# Mutational analysis of a nanobody against L-fucose mutarotase

The target is a bacterial L-fucose mutarotase: MQQYALTLDLKDDPQLIVEYEHYHQQVWPEVLAAIRHVGVLEMKIFRTGNRMFMLMETSDDYDPQRAAEYFQSDAKSQQWEKLMDKFQQRIVGAPADVKWVAMDCCFQLSGQ

The starting nanobody, numbered sequentially along its chain, is: EVQLVESGGGLVQAGGSLRLSCVASGIIKESAILAWYRQPPGNERDWVATITLMSLNYADSVKGRFTVSRDNAKNTLYLQMNSLEPEDTATYYCWDNRNSIWGQGTLVTVSS

Structure prediction before any mutation:
Amino acid sequence: MQQYALTLDLKDDPQLIVEYEHYHQQVWPEVLAAIRHVGVLEMKIFRTGNRMFMLMETSDDYDPQRAAEYFQSDAKSQQWEKLMDKFQQRIVGAPADVKWVAMDCCFQLSGQ
Amino acid sequence: EVQLVESGGGLVQAGGSLRLSCVASGIIKESAILAWYRQPPGNERDWVATITLMSLNYADSVKGRFTVSRDNAKNTLYLQMNSLEPEDTATYYCWDNRNSIWGQGTLVTVSS
Repeated sequence: MQQYALTLDLKDDPQLIVEYEHYHQQVWPEVLAAIRHVGVLEMKIFRTGNRMFMLMETSDDYDPQRAAEYFQSDAKSQQWEKLMDKFQQRIVGAPADVKWVAMDCCFQLSGQ
Repeated sequence: EVQLVESGGGLVQAGGSLRLSCVASGIIKESAILAWYRQPPGNERDWVATITLMSLNYADSVKGRFTVSRDNAKNTLYLQMNSLEPEDTATYYCWDNRNSIWGQGTLVTVSS
């Protein structure tokens, strides 16, 4: 099992933030199926203010290139991503067209 | 500690194909954001393509003709360039967001 931490902001508008969370109470079934199909075993999104953190756990054979290609070819995943543009705001300094930015682990209590 | 080395550039006729490679001398994590940029003679560096944990993105001028990919076992980022046009003439650079480093570049010249 592999674990990834990612960050993304929301536009700092309370009404948009509420609407964003409402969509995530009932994520489209086709989007959930696509996420599972590419080997994502668990996904949690946390929020404080307009800052978000995602913890994503994947199978050991998770392939970022294959996952990206699958999402690009899946109509419902693309429609969901376009809908999310209404709410999401890019992290300052992220490269062009990147939304969720992977984070480095800078401290781990265990492992030594 | 990570160094990037591009290769595969050269002279090619319009309509031809080239595959560029970018080999890392250190380990690039699968979560890294990797990108290709290009600098046409006498111009600024332009973004070409990006591969992330979950997405592939391309500049409009190269969509459908270029494909970015990565081979984690070889620590290598690729750019497959098809249907090359004279306007694609540039020095091509790979870029690693996590370490904020550039490669030295590889020159591509497309003749008419």

All structures and outcomes described here are computational predictions, and none has been tested experimentally.

## The P95 loop and the surface around Y4

The first design carries N97H, at a CDR3 position where asparagine rests against target P95. It ranks about the same as the starting nanobody, which remains the baseline. Histidine meets the same proline, and its ring appears to add little.

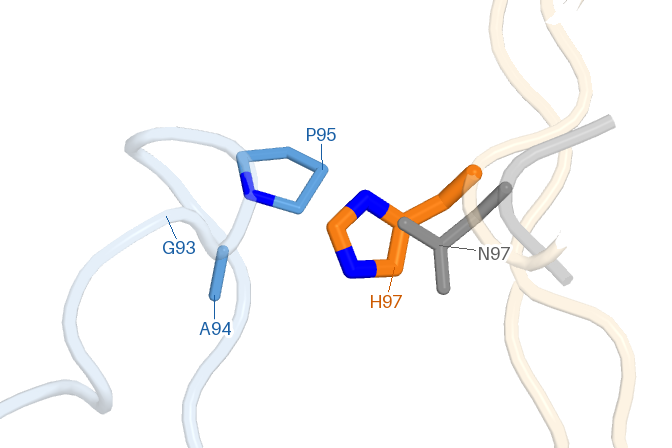
N97H beside target G93, A94 and P95, with the old side chain in gray, the new one in orange and target residues in blue. Only one of the repeated predictions is pictured each time, with dashes for its possible hydrogen bonds; the discussion ignores those that don't recur across predictions.

The next design combines E30N, S31T and L53D. In CDR1, E30 hydrogen-bonds to target Y4 and S31 lies against it. In CDR2, L53 sits among target Y4, L6, M56, Y62 and P64, with a backbone hydrogen bond to Y62. Computed binding drops sharply, and no reliable pose emerges. Placing a carboxylate in this largely nonpolar patch is a plausible cause, although the CDR1 mutations may contribute.

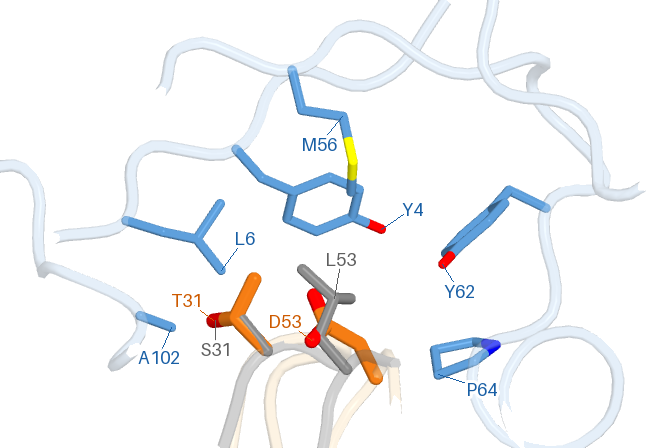
L53D and S31T, overlaid on the baseline pose near target Y4, L6, M56 and Y62.

L53V shortens the same leucine, while R98T removes a CDR3 arginine that forms a salt bridge with target D104. The ranking is essentially unchanged. Valine reaches only target Y4 and P64, and threonine makes no lasting contact. Other binder residues may compensate: K29 takes over the salt bridge, and S31 touches target A102 and hydrogen-bonds to D104.

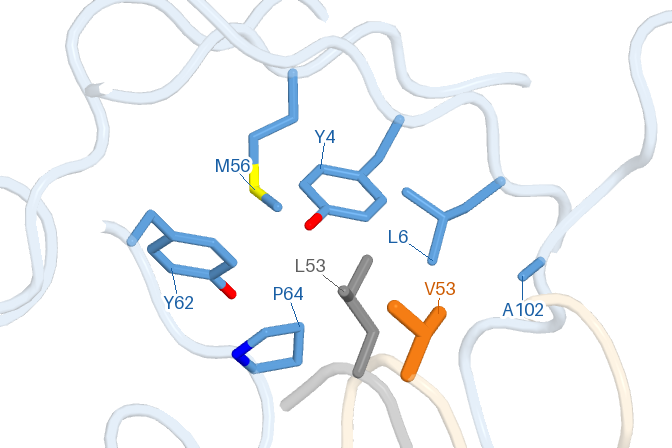
L53V among target Y4, L6, M56, Y62 and P64.

S31D alone replaces the serine lying against target Y4. This design ranks better and becomes the baseline. Aspartate touches target A102 as well as Y4, and binder E30 now also packs against Y4. No new salt bridge appears, so the gain probably reflects a closer fit of CDR1.

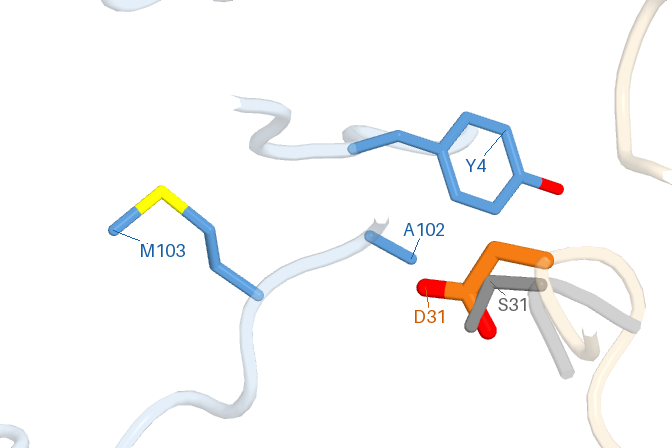
S31D near target Y4, A102 and M103.

On this background, I33S alters a CDR1 isoleucine that contacts target P95, V98 and V101, and R98Y replaces the arginine paired with target D104. Computed binding goes down, and the nanobody cannot be placed with confidence. Since an earlier design tolerates the loss of R98, the likelier cause is the removal of nonpolar bulk at position 33.

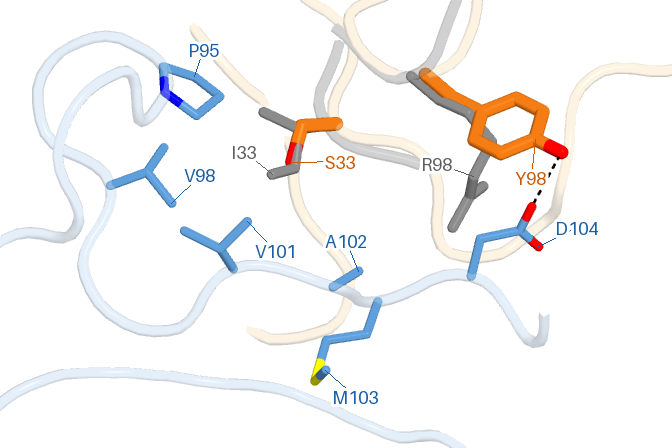
I33S and R98Y with target P95, V98, V101 and D104.

E30L is then paired with N97H. The glutamate hydrogen-bonds to target Y4 and leans on Y4 and P64, while the asparagine touches target P95. Computed binding goes up, and both mutations enter the baseline. L30 keeps the packing without the hydrogen bond, and H97 stays on the proline. Because N97H alone is neutral, E30L probably supplies the gain, perhaps because leucine covers these rings without the cost of stripping water from a charge.

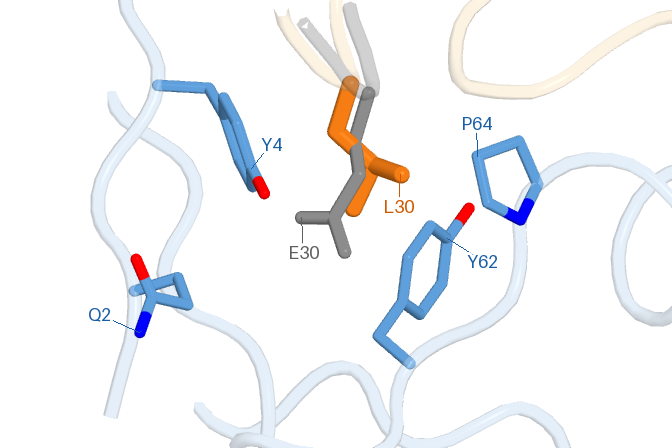
E30L beside target Q2, Y4, Y62 and P64.

## The helix around A68 and its neighboring patch

I33V trims the side chain contacting target P95, V98 and V101. It comes with L56F, at a CDR2 leucine that lies on target A68 and E69 and has a backbone hydrogen bond to Q72. The pair ranks worse. V33 no longer reaches V101, and F56 stays on the helix but loses the bond to Q72. Either loss could matter, and a contact gained between binder T50 and target V98 evidently does not offset them.

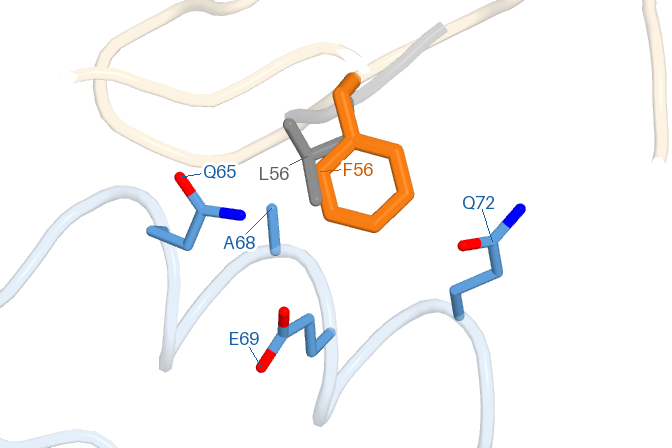
L56F against target Q65, A68, E69 and Q72.

I51A and N57D change CDR2 residues that touch target Q65 and D97, respectively. Computed binding holds level, so the baseline stands. A51 loses contact, binder L56 gains target Q65 while leaving E69, and D57 remains against D97 despite their like charges. Neither original side chain seems essential.

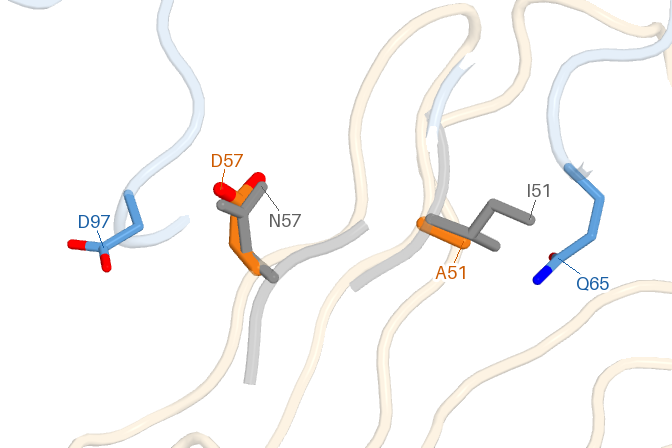
I51A and N57D with target Q65 and D97.

Another design combines L30T, M54F and L56R. Binder L30 covers target Y4 and P64, binder M54 touches target M56 and W100, and binder L56 lies along the helix. It ranks far worse, which the contacts do not readily explain. T30 keeps its partners, F54 adds target L6 and F71, and R56 retains A68 and E69 while hydrogen-bonding to Q72. Exchanging the leucines for polar or charged residues may carry a desolvation cost.

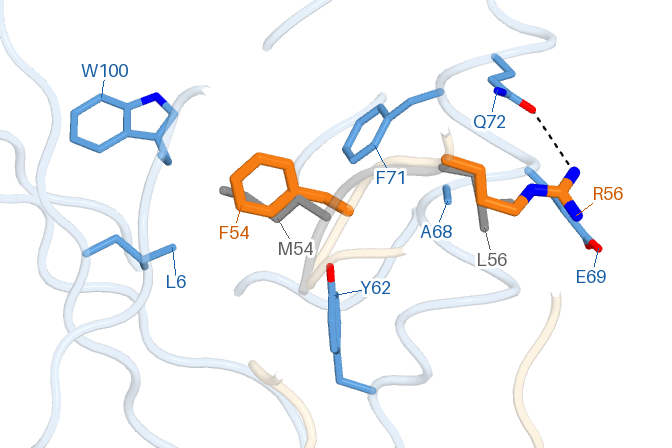
M54F and L56R near target L6, A68, E69, F71, Q72 and W100.

M54F recurs with N57Y, replacing the methionine on target M56 and W100 and the asparagine on target D97. There is no appreciable change in rank, and neither mutation is kept. F54 again adds target L6 and F71, while Y57 adds V98 and a hydrogen bond to the backbone of K99. Extra contacts thus need not raise computed binding. The result also points toward L30T or L56R as the source of the preceding loss.

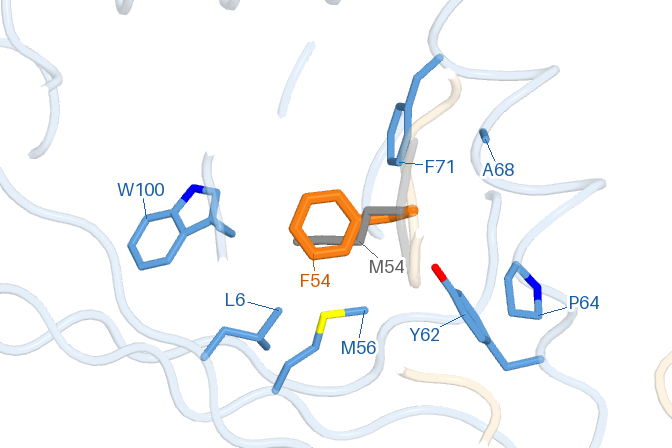
M54F among target L6, M56, F71 and W100.

## CDR1 and CDR2 around Y62

L30R and I33G replace the CDR1 leucine on target Y4 and P64 and the isoleucine on target P95, V98 and V101. Computed binding falls steeply. R30 keeps Y4 and hydrogen-bonds to the target backbone at D60 and Y62, but leaves P64, and G33 has no stable partner. The new polar bonds seem a poor substitute for the lost nonpolar packing, and glycine may also loosen the loop.

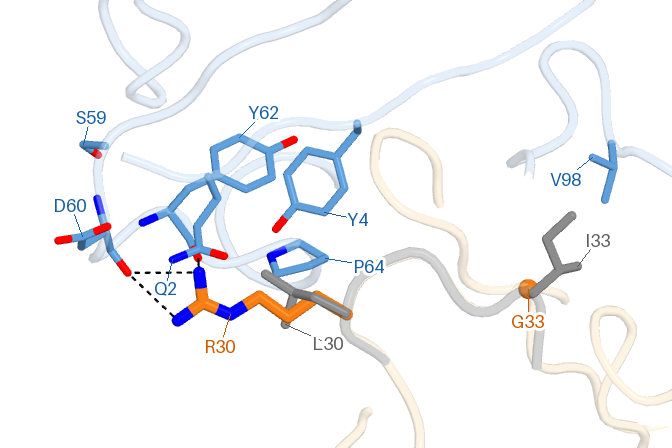
L30R and I33G with target Y4, D60, Y62, P64 and V98.

The single mutation L53P affects the leucine that contacts target Y4, L6, M56 and Y62 and has a backbone hydrogen bond to Y62. The design ranks far below the baseline and has no dependable pose. Proline restricts the backbone, lacks an amide hydrogen and has less reach than leucine, so it probably disturbs both the shape and the packing of CDR2.

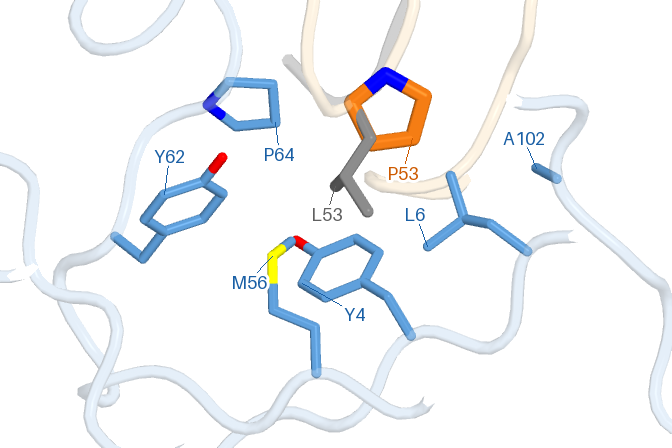
L53P beside target Y4, L6, M56 and Y62.

L30Y, L56E and H97S together alter the residues resting on target Y4 and P64, on A68 and E69, and on P95, respectively. A large fall in computed binding follows, with a pose too uncertain to assign contacts. Tyrosine may crowd its site and glutamate may be repelled by target E69, but the effects cannot be separated.

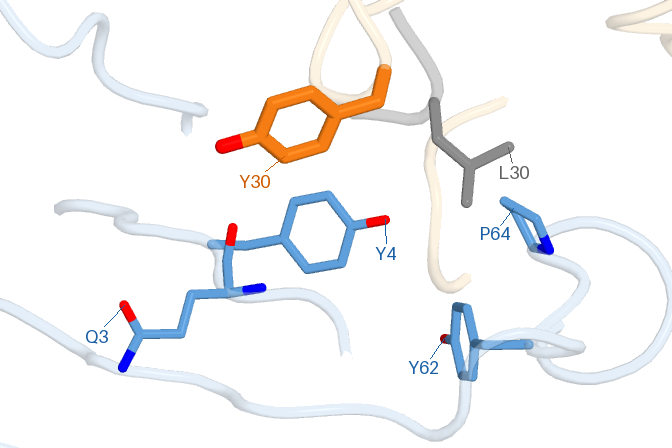
L30Y, overlaid on the baseline pose near target Q3, Y4, Y62 and P64.

S55G removes a CDR2 side chain that only grazes target A68. It ranks worse. Glycine is just as peripheral, and binder L56 even gains packing against target Q72, so the contacts offer no explanation. Greater flexibility of the loop is one possibility.

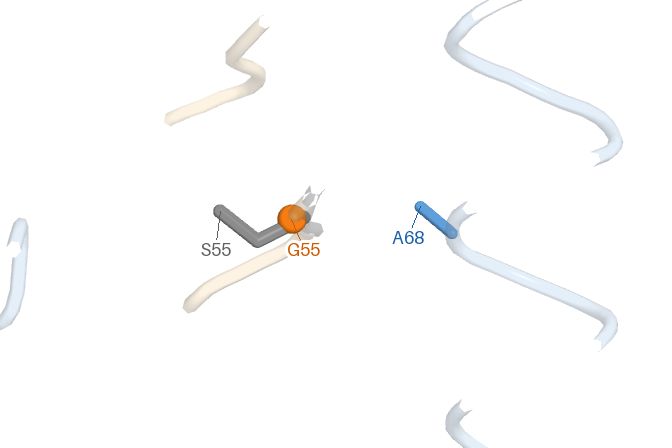
S55G next to target A68.

L30Y is next combined with L53S, changing the leucine on target Y4 and P64 and the leucine on target Y4, L6, M56 and Y62. Computed binding is much lower, and the nanobody finds no convincing placement. Serine is probably too small and polar for this patch, although tyrosine at position 30 may share responsibility.

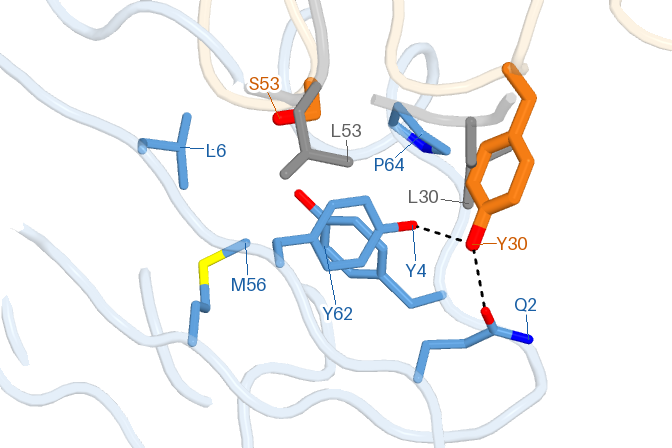
L53S and L30Y with target Y4, L6, M56, Y62 and P64.

## The surfaces near W100 and A102

A32S, M54W and N57L are introduced together. Binder A32 has no persistent contact, binder M54 touches target M56 and W100, and binder N57 touches target D97. The design ranks better, and all three mutations pass into the baseline. W54 spans target L6, M54, M56, F71 and W100, and L57 adds V98. S32 still has no steady partner, and binder L56 loses target E69. Broader nonpolar burial is a reasonable explanation, but no mutation is isolated, and phenylalanine at position 54 makes most of the same contacts in designs that gain nothing.

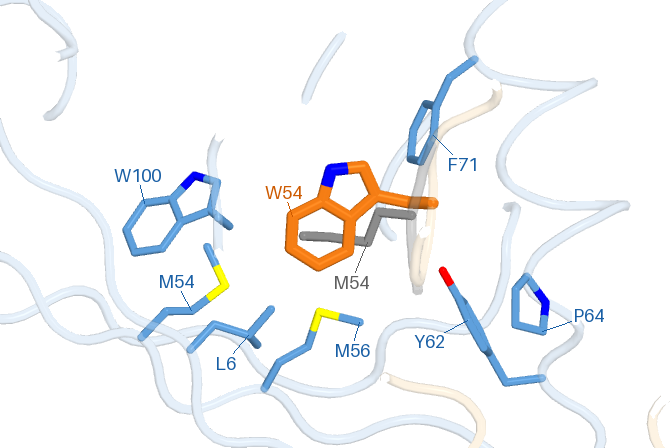
Binder mutation M54W among target L6, M54, M56, F71 and W100.

L30R and D31Y replace the CDR1 residues that share target Y4, the leucine also touching P64 and the aspartate A102. Computed binding goes down. R30 again trades P64 for hydrogen bonds to the target backbone at D60 and Y62. Y31 keeps its partners and hydrogen-bonds to target D104, against which binder R98 now also packs. These additions may fail to repay the cost of placing a charge where leucine fits.

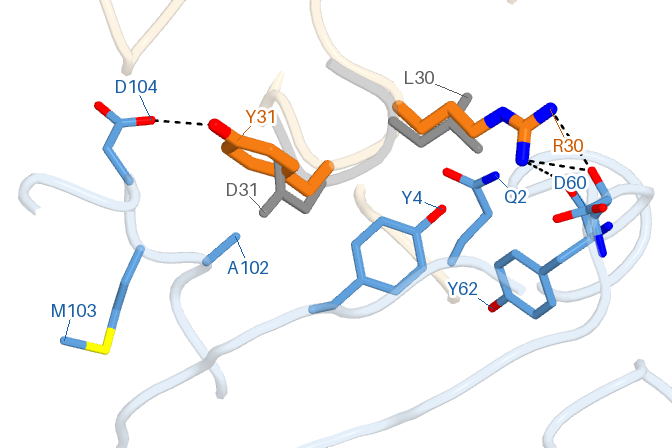
L30R and D31Y near target Y4, D60, Y62, A102 and D104.

## The interface as a whole

The best design carries E30L, S31D, A32S, M54W, N57L and N97H. It ranks far better than the starting nanobody, although its interface is predicted with only moderate confidence.

Its sequence is: EVQLVESGGGLVQAGGSLRLSCVASGIIKLDSILAWYRQPPGNERDWVATITLWSLLYADSVKGRFTVSRDNAKNTLYLQMNSLEPEDTATYYCWDHRNSIWGQGTLVTVSS

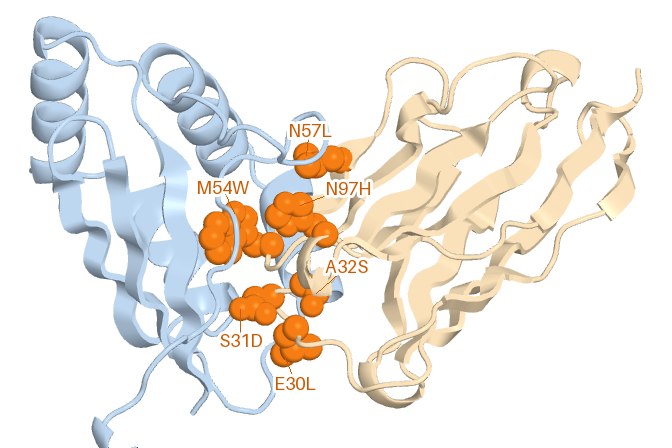
The final complex, with the target in pale blue, the binder in pale orange and side chains that differ from the start as orange spheres.

The predictions favor a binder that covers the target's nonpolar patches with matching side chains. Leucine suits position 30, over target Y4 and P64, and position 53, against Y4, L6, M56 and Y62, where valine also appears tolerable. Isoleucine at 33 spans target P95, V98 and V101, and leucine at 56 rests on the helix at A68. Every design that replaces either ranks worse, though always alongside other mutations. Tryptophan at 54, reaching target F71 and W100, is favored in combination with S32 and L57.

Among polar residues, aspartate at 31 has the clearest support, and serine at 55 is preferred to glycine. Binder positions 51, 57, 97 and 98 appear more permissive. The predictions argue against proline at 53 and, less directly, against polar or charged residues at 30, 53 and 56, tyrosine at 30, and smaller side chains at 33. They give no support to sacrificing nonpolar packing in CDR1 for additional hydrogen bonds.